Mutating a minibinder against a PDZ domain-containing protein

The target is a PDZ domain-containing protein from Dorylaimia, possibly just one domain of it. Its site spans a loop, neighboring strands and a helix.

Target sequence: MSTTETVTVRMSRSDPSTIWGFRLHGGKEFSTPLVISKVTERSLSERAGLKEGDQVVSISGRSAASMFHKEAQEAIFACGDNVELVVQRY

Starting 67-residue minibinder: QSAFERRIMKQILRRLIREAKRILEEDEGLSEEEKRRYKRMIYYLAMMLQELDWEEEEEEEAKKKNQ

Backbone model:
Amino acid sequence: MSTTETVTVRMSRSDPSTIWGFRLHGGKEFSTPLVISKVTERSLSERAGLKEGDQVVSISGRSAASMFHKEAQEAIFACGDNVELVVQRY
Amino acid sequence: QSAFERRIMKQILRRLIREAKRILEEDEGLSEEEKRRYKRMIYYLAMMLQELDWEEEEEEEAKKKNQ
Repeated sequence: MSTTETVTVRMSRSDPSTIWGFRLHGGKEFSTPLVISKVTERSLSERAGLKEGDQVVSISGRSAASMFHKEAQEAIFACGDNVELVVQRY
Repeated sequence: QSAFERRIMKQILRRLIREAKRILEEDEGLSEEEKRRYKRMIYYLAMMLQELDWEEEEEEEAKKKNQ
């Protein structure tokens, strides 16, 4: 039996060109959950504690459960300089 | 060849991002809608640059395994 952990990851930037440092994979059109498939070494995402395999539950308070992939990208963009991801980690 | 093309594309992307940032910082006449369009452009350009960085890392890993 595997256990799950809910983790809240918060990260901030001061420049719109600063990358967050994670890759999203999946989405509703693929019939798979949105998951973090890569985290860049020494990125804001790594420092904030995001990990590969994390399943995205919400993006700054907005449920990710039924998002298309592009919707998730737009939701992250809409966060501006302060992103909060709630993820489930197995 | 692929590595060369990737390097050129990264240079182009970095320049485009730099120019869009300059416009955001220096053009006092931009509407909020125009600012958002430039910020969106920067977001997706930076994402493309990040994808190229990961591709480069994968290539470097492959080279180390074959040495």

The binder lays its second helix across the site, from target F77 to target R23 and K38, while its first helix reaches the loop at target D15. Every structure and binding outcome here comes from computation, not experiment. All mutations are in the binder, and each mutant is made from, and compared with, the best design so far.

1. Problem: Binder I42 rests on target P16 and S17, Q50 hydrogen-bonds to the target G21 backbone, and E51 pairs with target R23. What does I42P/Q50A/E51Q do? Solution: The modelled interaction gets much weaker, and no reliable pose emerges. Proline probably disrupts the helix, while the other mutations remove hydrogen-bonding and charged groups.

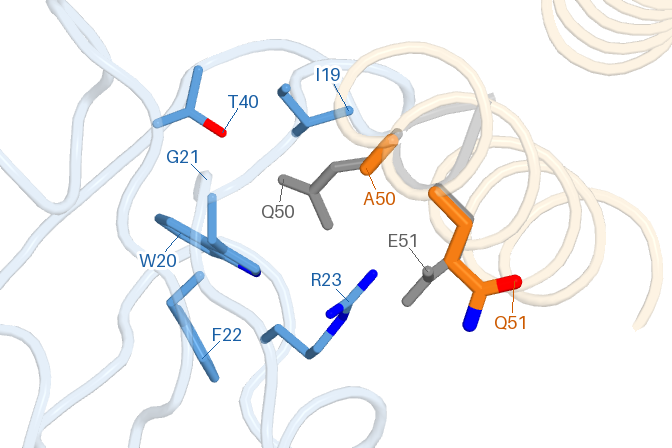
Q50A/E51Q overlaid on the earlier pose near target G21 and R23, with old side chains gray, new ones orange and target residues blue. In every panel, a dashed line is a polar contact in that particular model; the discussion ignores those that don't recur across predictions.

2. Problem: Binder R36, R40 and Y43 lean on target F77; R40 also pairs with target E74, and Y43 hydrogen-bonds to target Q73. How does R36L/R40E/Y43D fare? Solution: It is predicted to be strongly deleterious. Binder D43 pairs with target R13, but L36 and E40 lose contact. Added acids may suit the surroundings of target E74 poorly.

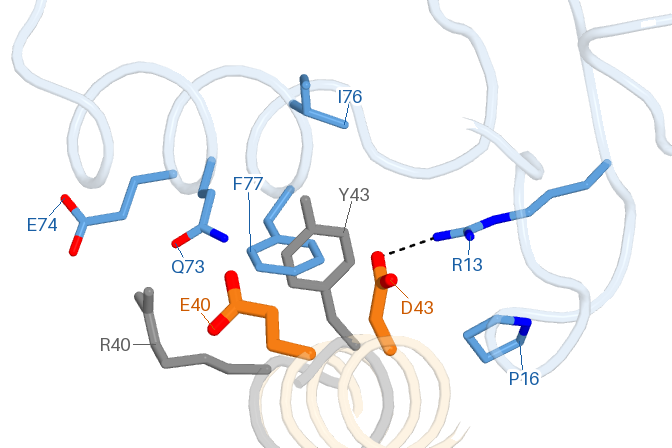
Y43D/R40E near target R13, E74 and F77.

3. Problem: Binder R36 and Y43 meet the target helix, while W54 covers target F22, R23 and K38. What follows from R36Y/Y43H/W54Y? Solution: The change is computed to be unfavorable. Binder Y36 and H43 touch target F77, but H43 loses target Q73 and I76, and Y54 loses target F22, suggesting poorer packing.

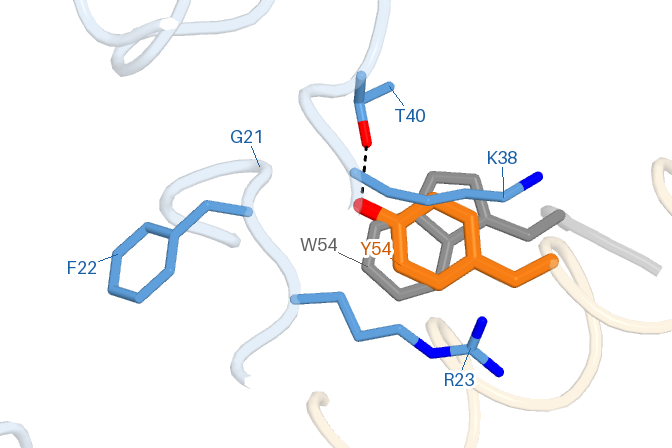
W54Y near target F22, R23 and K38.

4. Problem: Binder R36 and K39 touch target F77, I42 meets the target loop, and E58 pairs with target K38. What about R36Y/K39E/I42Q/E58Y? Solution: This is predicted to be very damaging, leaving the placement uncertain. Losing a salt bridge and nonpolar loop packing may contribute.

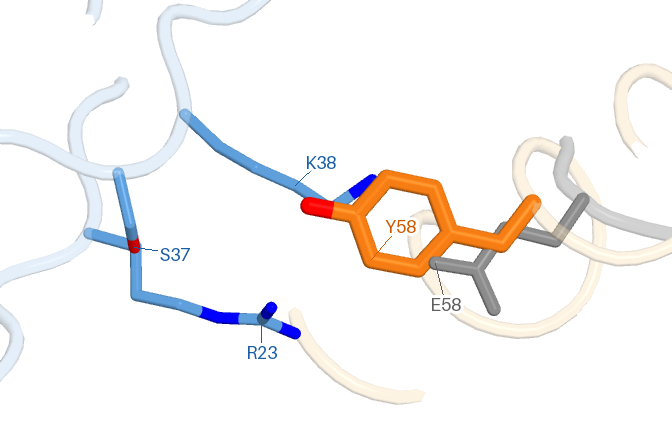
E58Y overlaid on the earlier pose near target R23 and K38.

5. Problem: Binder K21, Q50 and E51 engage target D15, G21 and R23, respectively. How does K21R/Q50M/E51R compare? Solution: The modelled interaction is far weaker, without a dependable pose. Plausibly, methionine cannot replace glutamine's hydrogen bond, and binder R51 repels target R23.

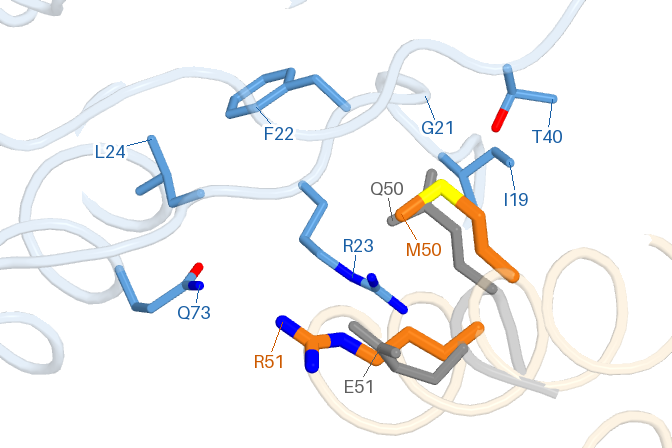
Q50M/E51R overlaid on the earlier pose near target G21 and R23.

6. Problem: Binder R40 and E58 form salt bridges with target E74 and K38, and I42 lies against target P16. What does R40I/I42T/E58M bring? Solution: It is computed to be highly unfavorable, with no trustworthy placement. Lost charge pairing and threonine's smaller surface are possible causes.

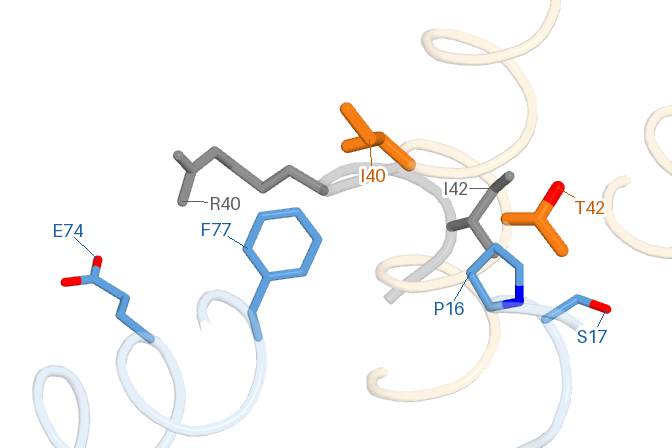
I42T/R40I near target P16, S17, E74 and F77.

7. Problem: Binder Y44 and M47 contact target E74 and Q73, while E51 and E58 pair with target R23 and K38. What happens with Y44R/M47F/E51Q/E58A? Solution: Predicted binding weakens sharply, and the pose is unresolved. Removing both acids probably spoils the match to the target's basic strands.

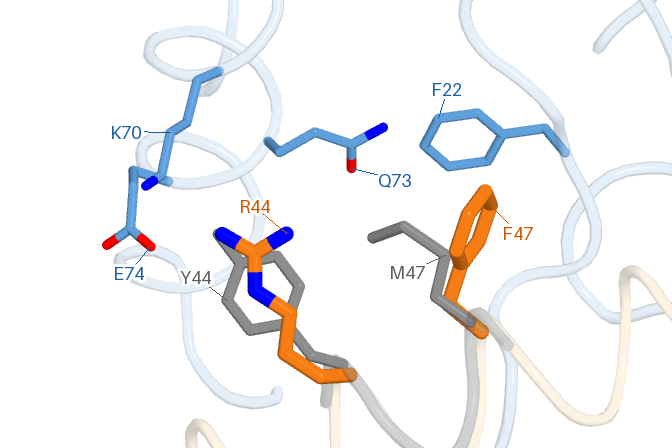
M47F/Y44R overlaid on the earlier pose near target Q73 and E74.

8. Problem: Binder I17 grazes target S17, and binder K39, Y44 and E51 meet target F77, E74 and R23. Where does I17K/K39R/Y44T/E51D lead? Solution: The mutations are predicted to be severely deleterious. No firm pose explains why, though aspartate may lack the reach needed at binder position 51.

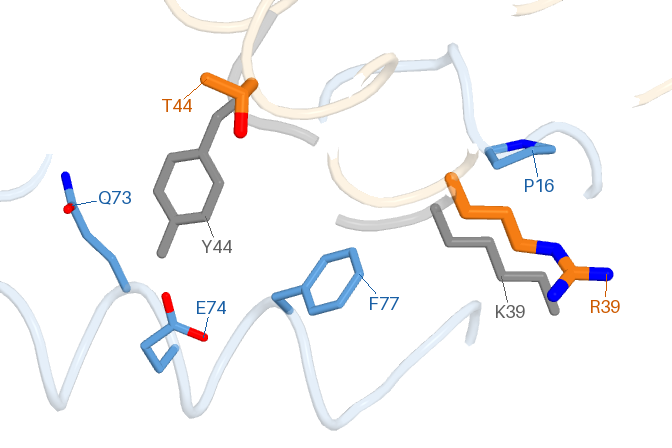
K39R/Y44T near target E74 and F77.

9. Problem: Binder I17 and L24 brush target S17 and P16, while E58 pairs with target K38. What comes of I17L/L24S/E58K? Solution: The modelled interaction gets weaker. Binder L17 keeps its light touch, S24 and K58 make no lasting contact, and E25 approaches like-charged target D15. Poorer charge matching is a likely reason.

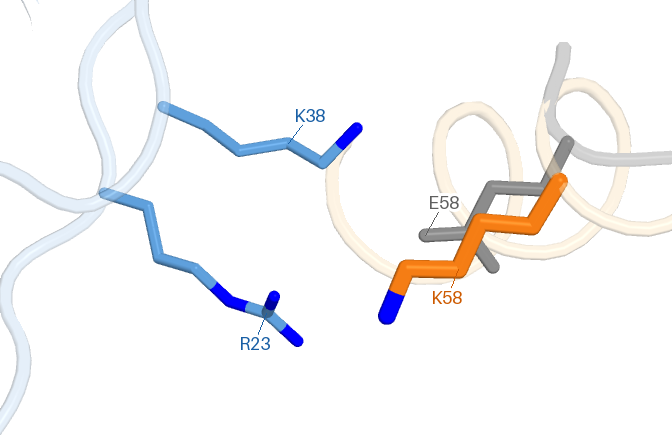
E58K near target R23 and K38.

10. Problem: Binder R36, K39 and Y43 gather around target F77, and Y44 hydrogen-bonds to target E74. How does R36G/K39M/Y43I/Y44Q perform? Solution: It is computed to be very unfavorable, and cannot be placed reliably. Glycine may loosen the helix just as aromatic surface is removed.

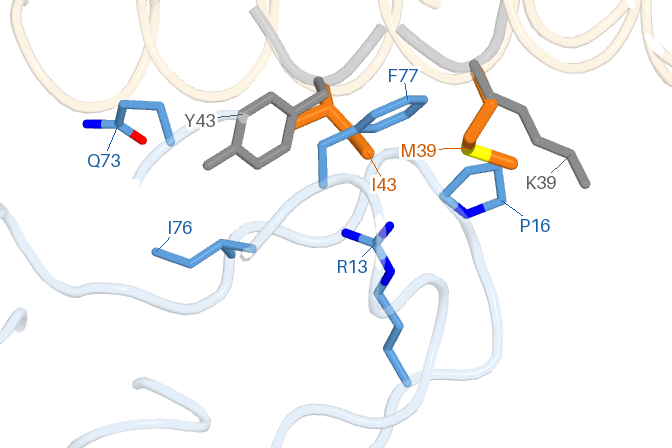
Y43I/K39M overlaid on the earlier pose near target Q73 and F77.

11. Problem: Binder Y43 sits against target Q73, I76 and F77, W54 covers the strands and hydrogen-bonds to target T40, and K63 has no regular partner. What does Y43R/W54F/K63A do? Solution: It is predicted to be beneficial and becomes the best design so far. Binder R43 pairs with target D81 and lies along target P16, F77 and G80, despite nearby target R13. Binder F54 retains the strand packing without the hydrogen bond. Binder Y44 gains target F77 as R36 and K39 leave it, R40 loses target E74, and E58 pairs with target R23. The new salt bridges may help, but no mutation is tested alone.

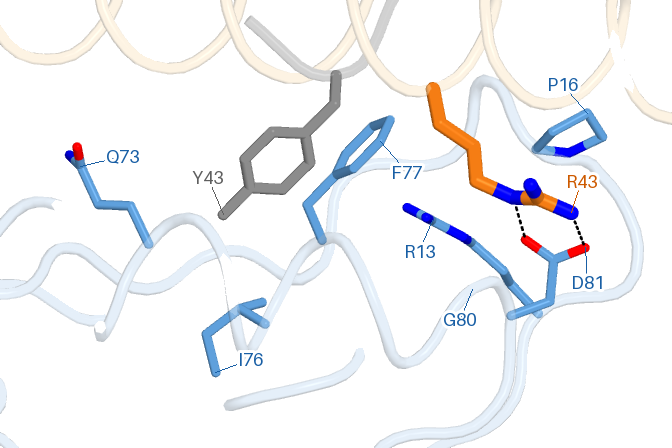
Y43R near target R13, F77 and D81.

12. Problem: Binder I17 and E57 skim target S17 and K38, I42 rests on the target loop, and Y44 on target F77. What about I17F/I42L/Y44R/E57G? Solution: The modelled interaction becomes much weaker, with no credible pose. Crowding at the loop or a helix destabilized by glycine could be responsible.

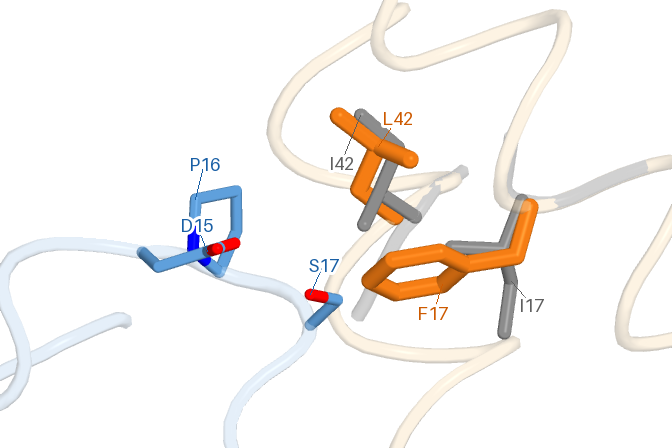
I42L/I17F overlaid on the earlier pose near target P16 and S17.

13. Problem: Binder Q1, at the chain's tip, and I8 and K10, in the first helix, lack steady target contacts. What is the effect of Q1M/I8M/K10M? Solution: It is predicted to be highly damaging. The new methionines stay out of contact, but the pose shifts and binder M47 meets target F77. The contacts do not explain the loss.

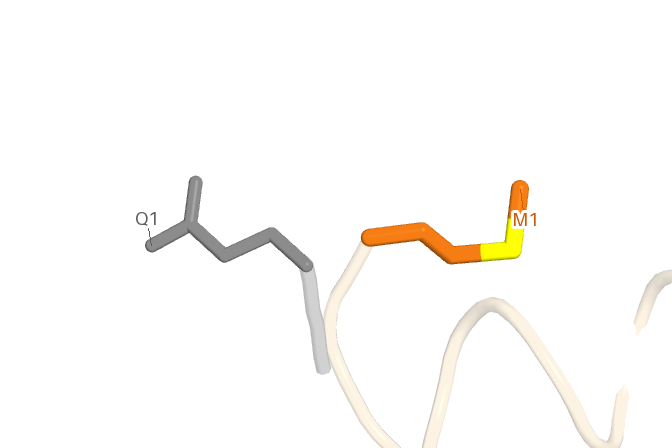
Q1M with the old binder overlaid on the new pose and no target residue nearby.

14. Problem: Binder R7 and R22 lie off the interface, R43 pairs with target D81, and Q50 bonds to the backbone of target G21 and F22. How does R7F/R22K/R43Y/Q50E fare? Solution: The set is computed to be strongly unfavorable. Binder E50 keeps those bonds, while Y43 returns to target Q73, and A46 loses target S17. Giving up the bridge to target D81 may matter, though the other mutations could too.

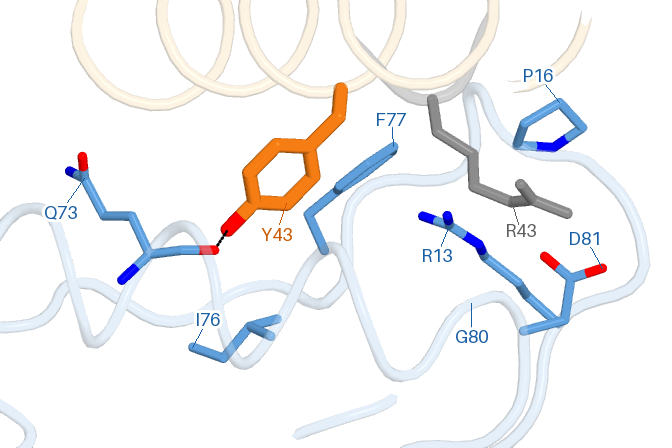
R43Y near target Q73, F77 and D81.

15. Problem: Binder R40 and Y44 touch target F77, D53 has no stable partner, and E55 only just reaches target R23. What follows from R40T/Y44L/D53M/E55D? Solution: The modelled interaction gets stronger, and these mutations are carried forward. Binder T40 and L44, joined by M47, rest on target F77; M53 covers target I19; and D55 pairs with target R23. Binder Q50 adds a bond to the target W20 backbone. Extra nonpolar packing and charge pairing probably act together.

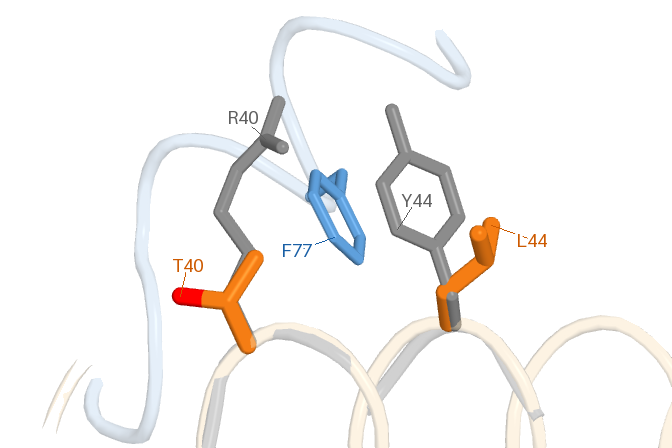
R40T/Y44L near target F77.

16. Problem: Binder R43, L44 and E51 engage target D81, F77 and R23, respectively. What does R43E/L44V/E51Q bring? Solution: It is predicted to be strongly deleterious, leaving the pose in doubt. Binder E43 probably repels target D81, and Q51 cannot form a salt bridge.

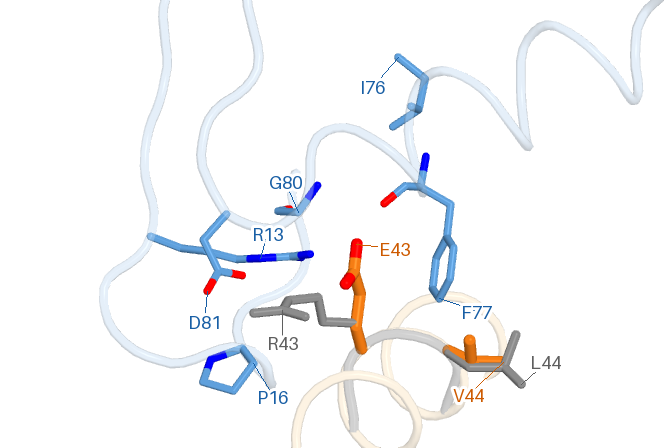
R43E/L44V overlaid on the earlier pose near target F77 and D81.

17. Problem: Binder K21, D55 and E61 pair with target D15, R23 and K38, while F54 lies over the target strands. What happens with K21N/F54V/D55E/E61F? Solution: The computed effect is very unfavorable, and no convincing pose results. Valine likely covers too little surface, compounding the removal of charged partners.

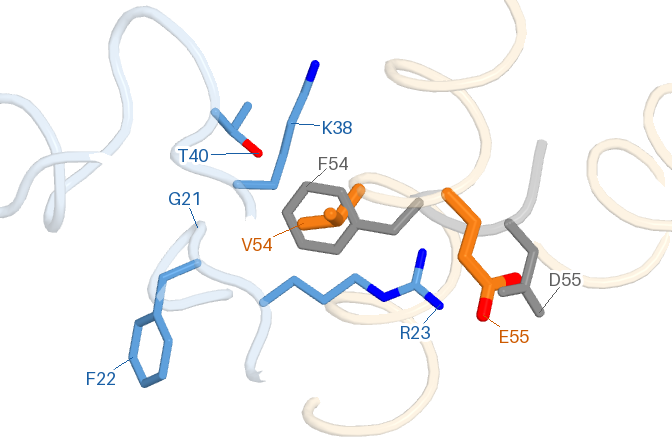
F54V/D55E near target F22, R23 and K38.

18. Problem: Binder L16 and K64 make no lasting contact, and K39 grazes target P16. How does L16E/K39I/K64A compare? Solution: It is predicted to be neutral and is not kept. Binder I39 settles against target P16, while E16 and A64 remain unengaged, so the added packing apparently brings no net gain here.

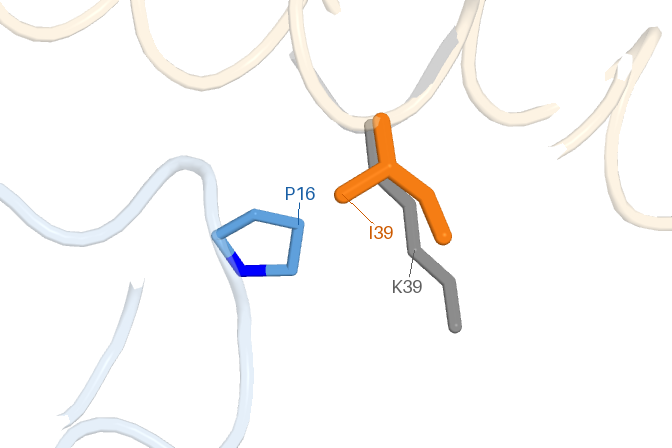
K39I near target P16.

The overall best is mutant 15, carrying R40T/Y43R/Y44L/D53M/W54F/E55D/K63A. Its interface is confidently predicted, and its modelled interaction is far stronger than the starting design's.

Final sequence: QSAFERRIMKQILRRLIREAKRILEEDEGLSEEEKRRYKTMIRLLAMMLQELMFDEEEEEEAAKKNQ

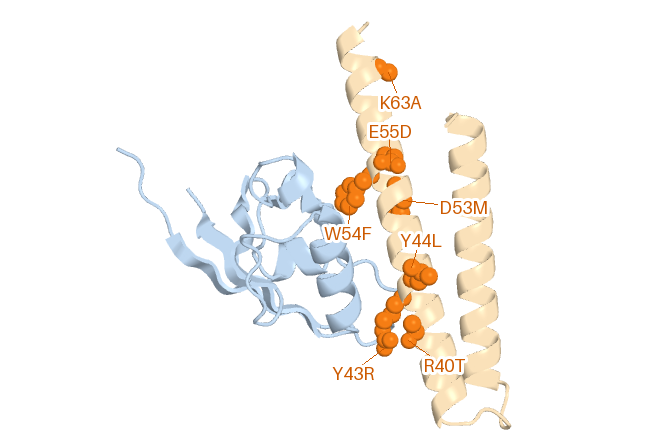
The final complex, with the target pale blue, the binder pale orange and side chains that differ from the start as orange spheres.

What does this target want? Because mutations come in groups, individual preferences are inferences. Along the binder's second helix, the predictions favor arginine at 43 facing target D81, glutamine at 50 bonding to the target backbone from W20 to F22, and phenylalanine at 54 over the strands. They favor T40, L44 and M47 packed around target F77, with nonpolar I42, A46 and M53 against the target loop. They also favor acids at binder positions 51, 55, 57, 58 and 61 beside target R23 and K38, and binder K21 opposite target D15.

The predictions disfavor combinations that neutralize or reverse these paired charges, replace the ring at binder position 54 with a small side chain, or put proline or glycine into the contact helix. Even mutations away from the interface can weaken predicted binding.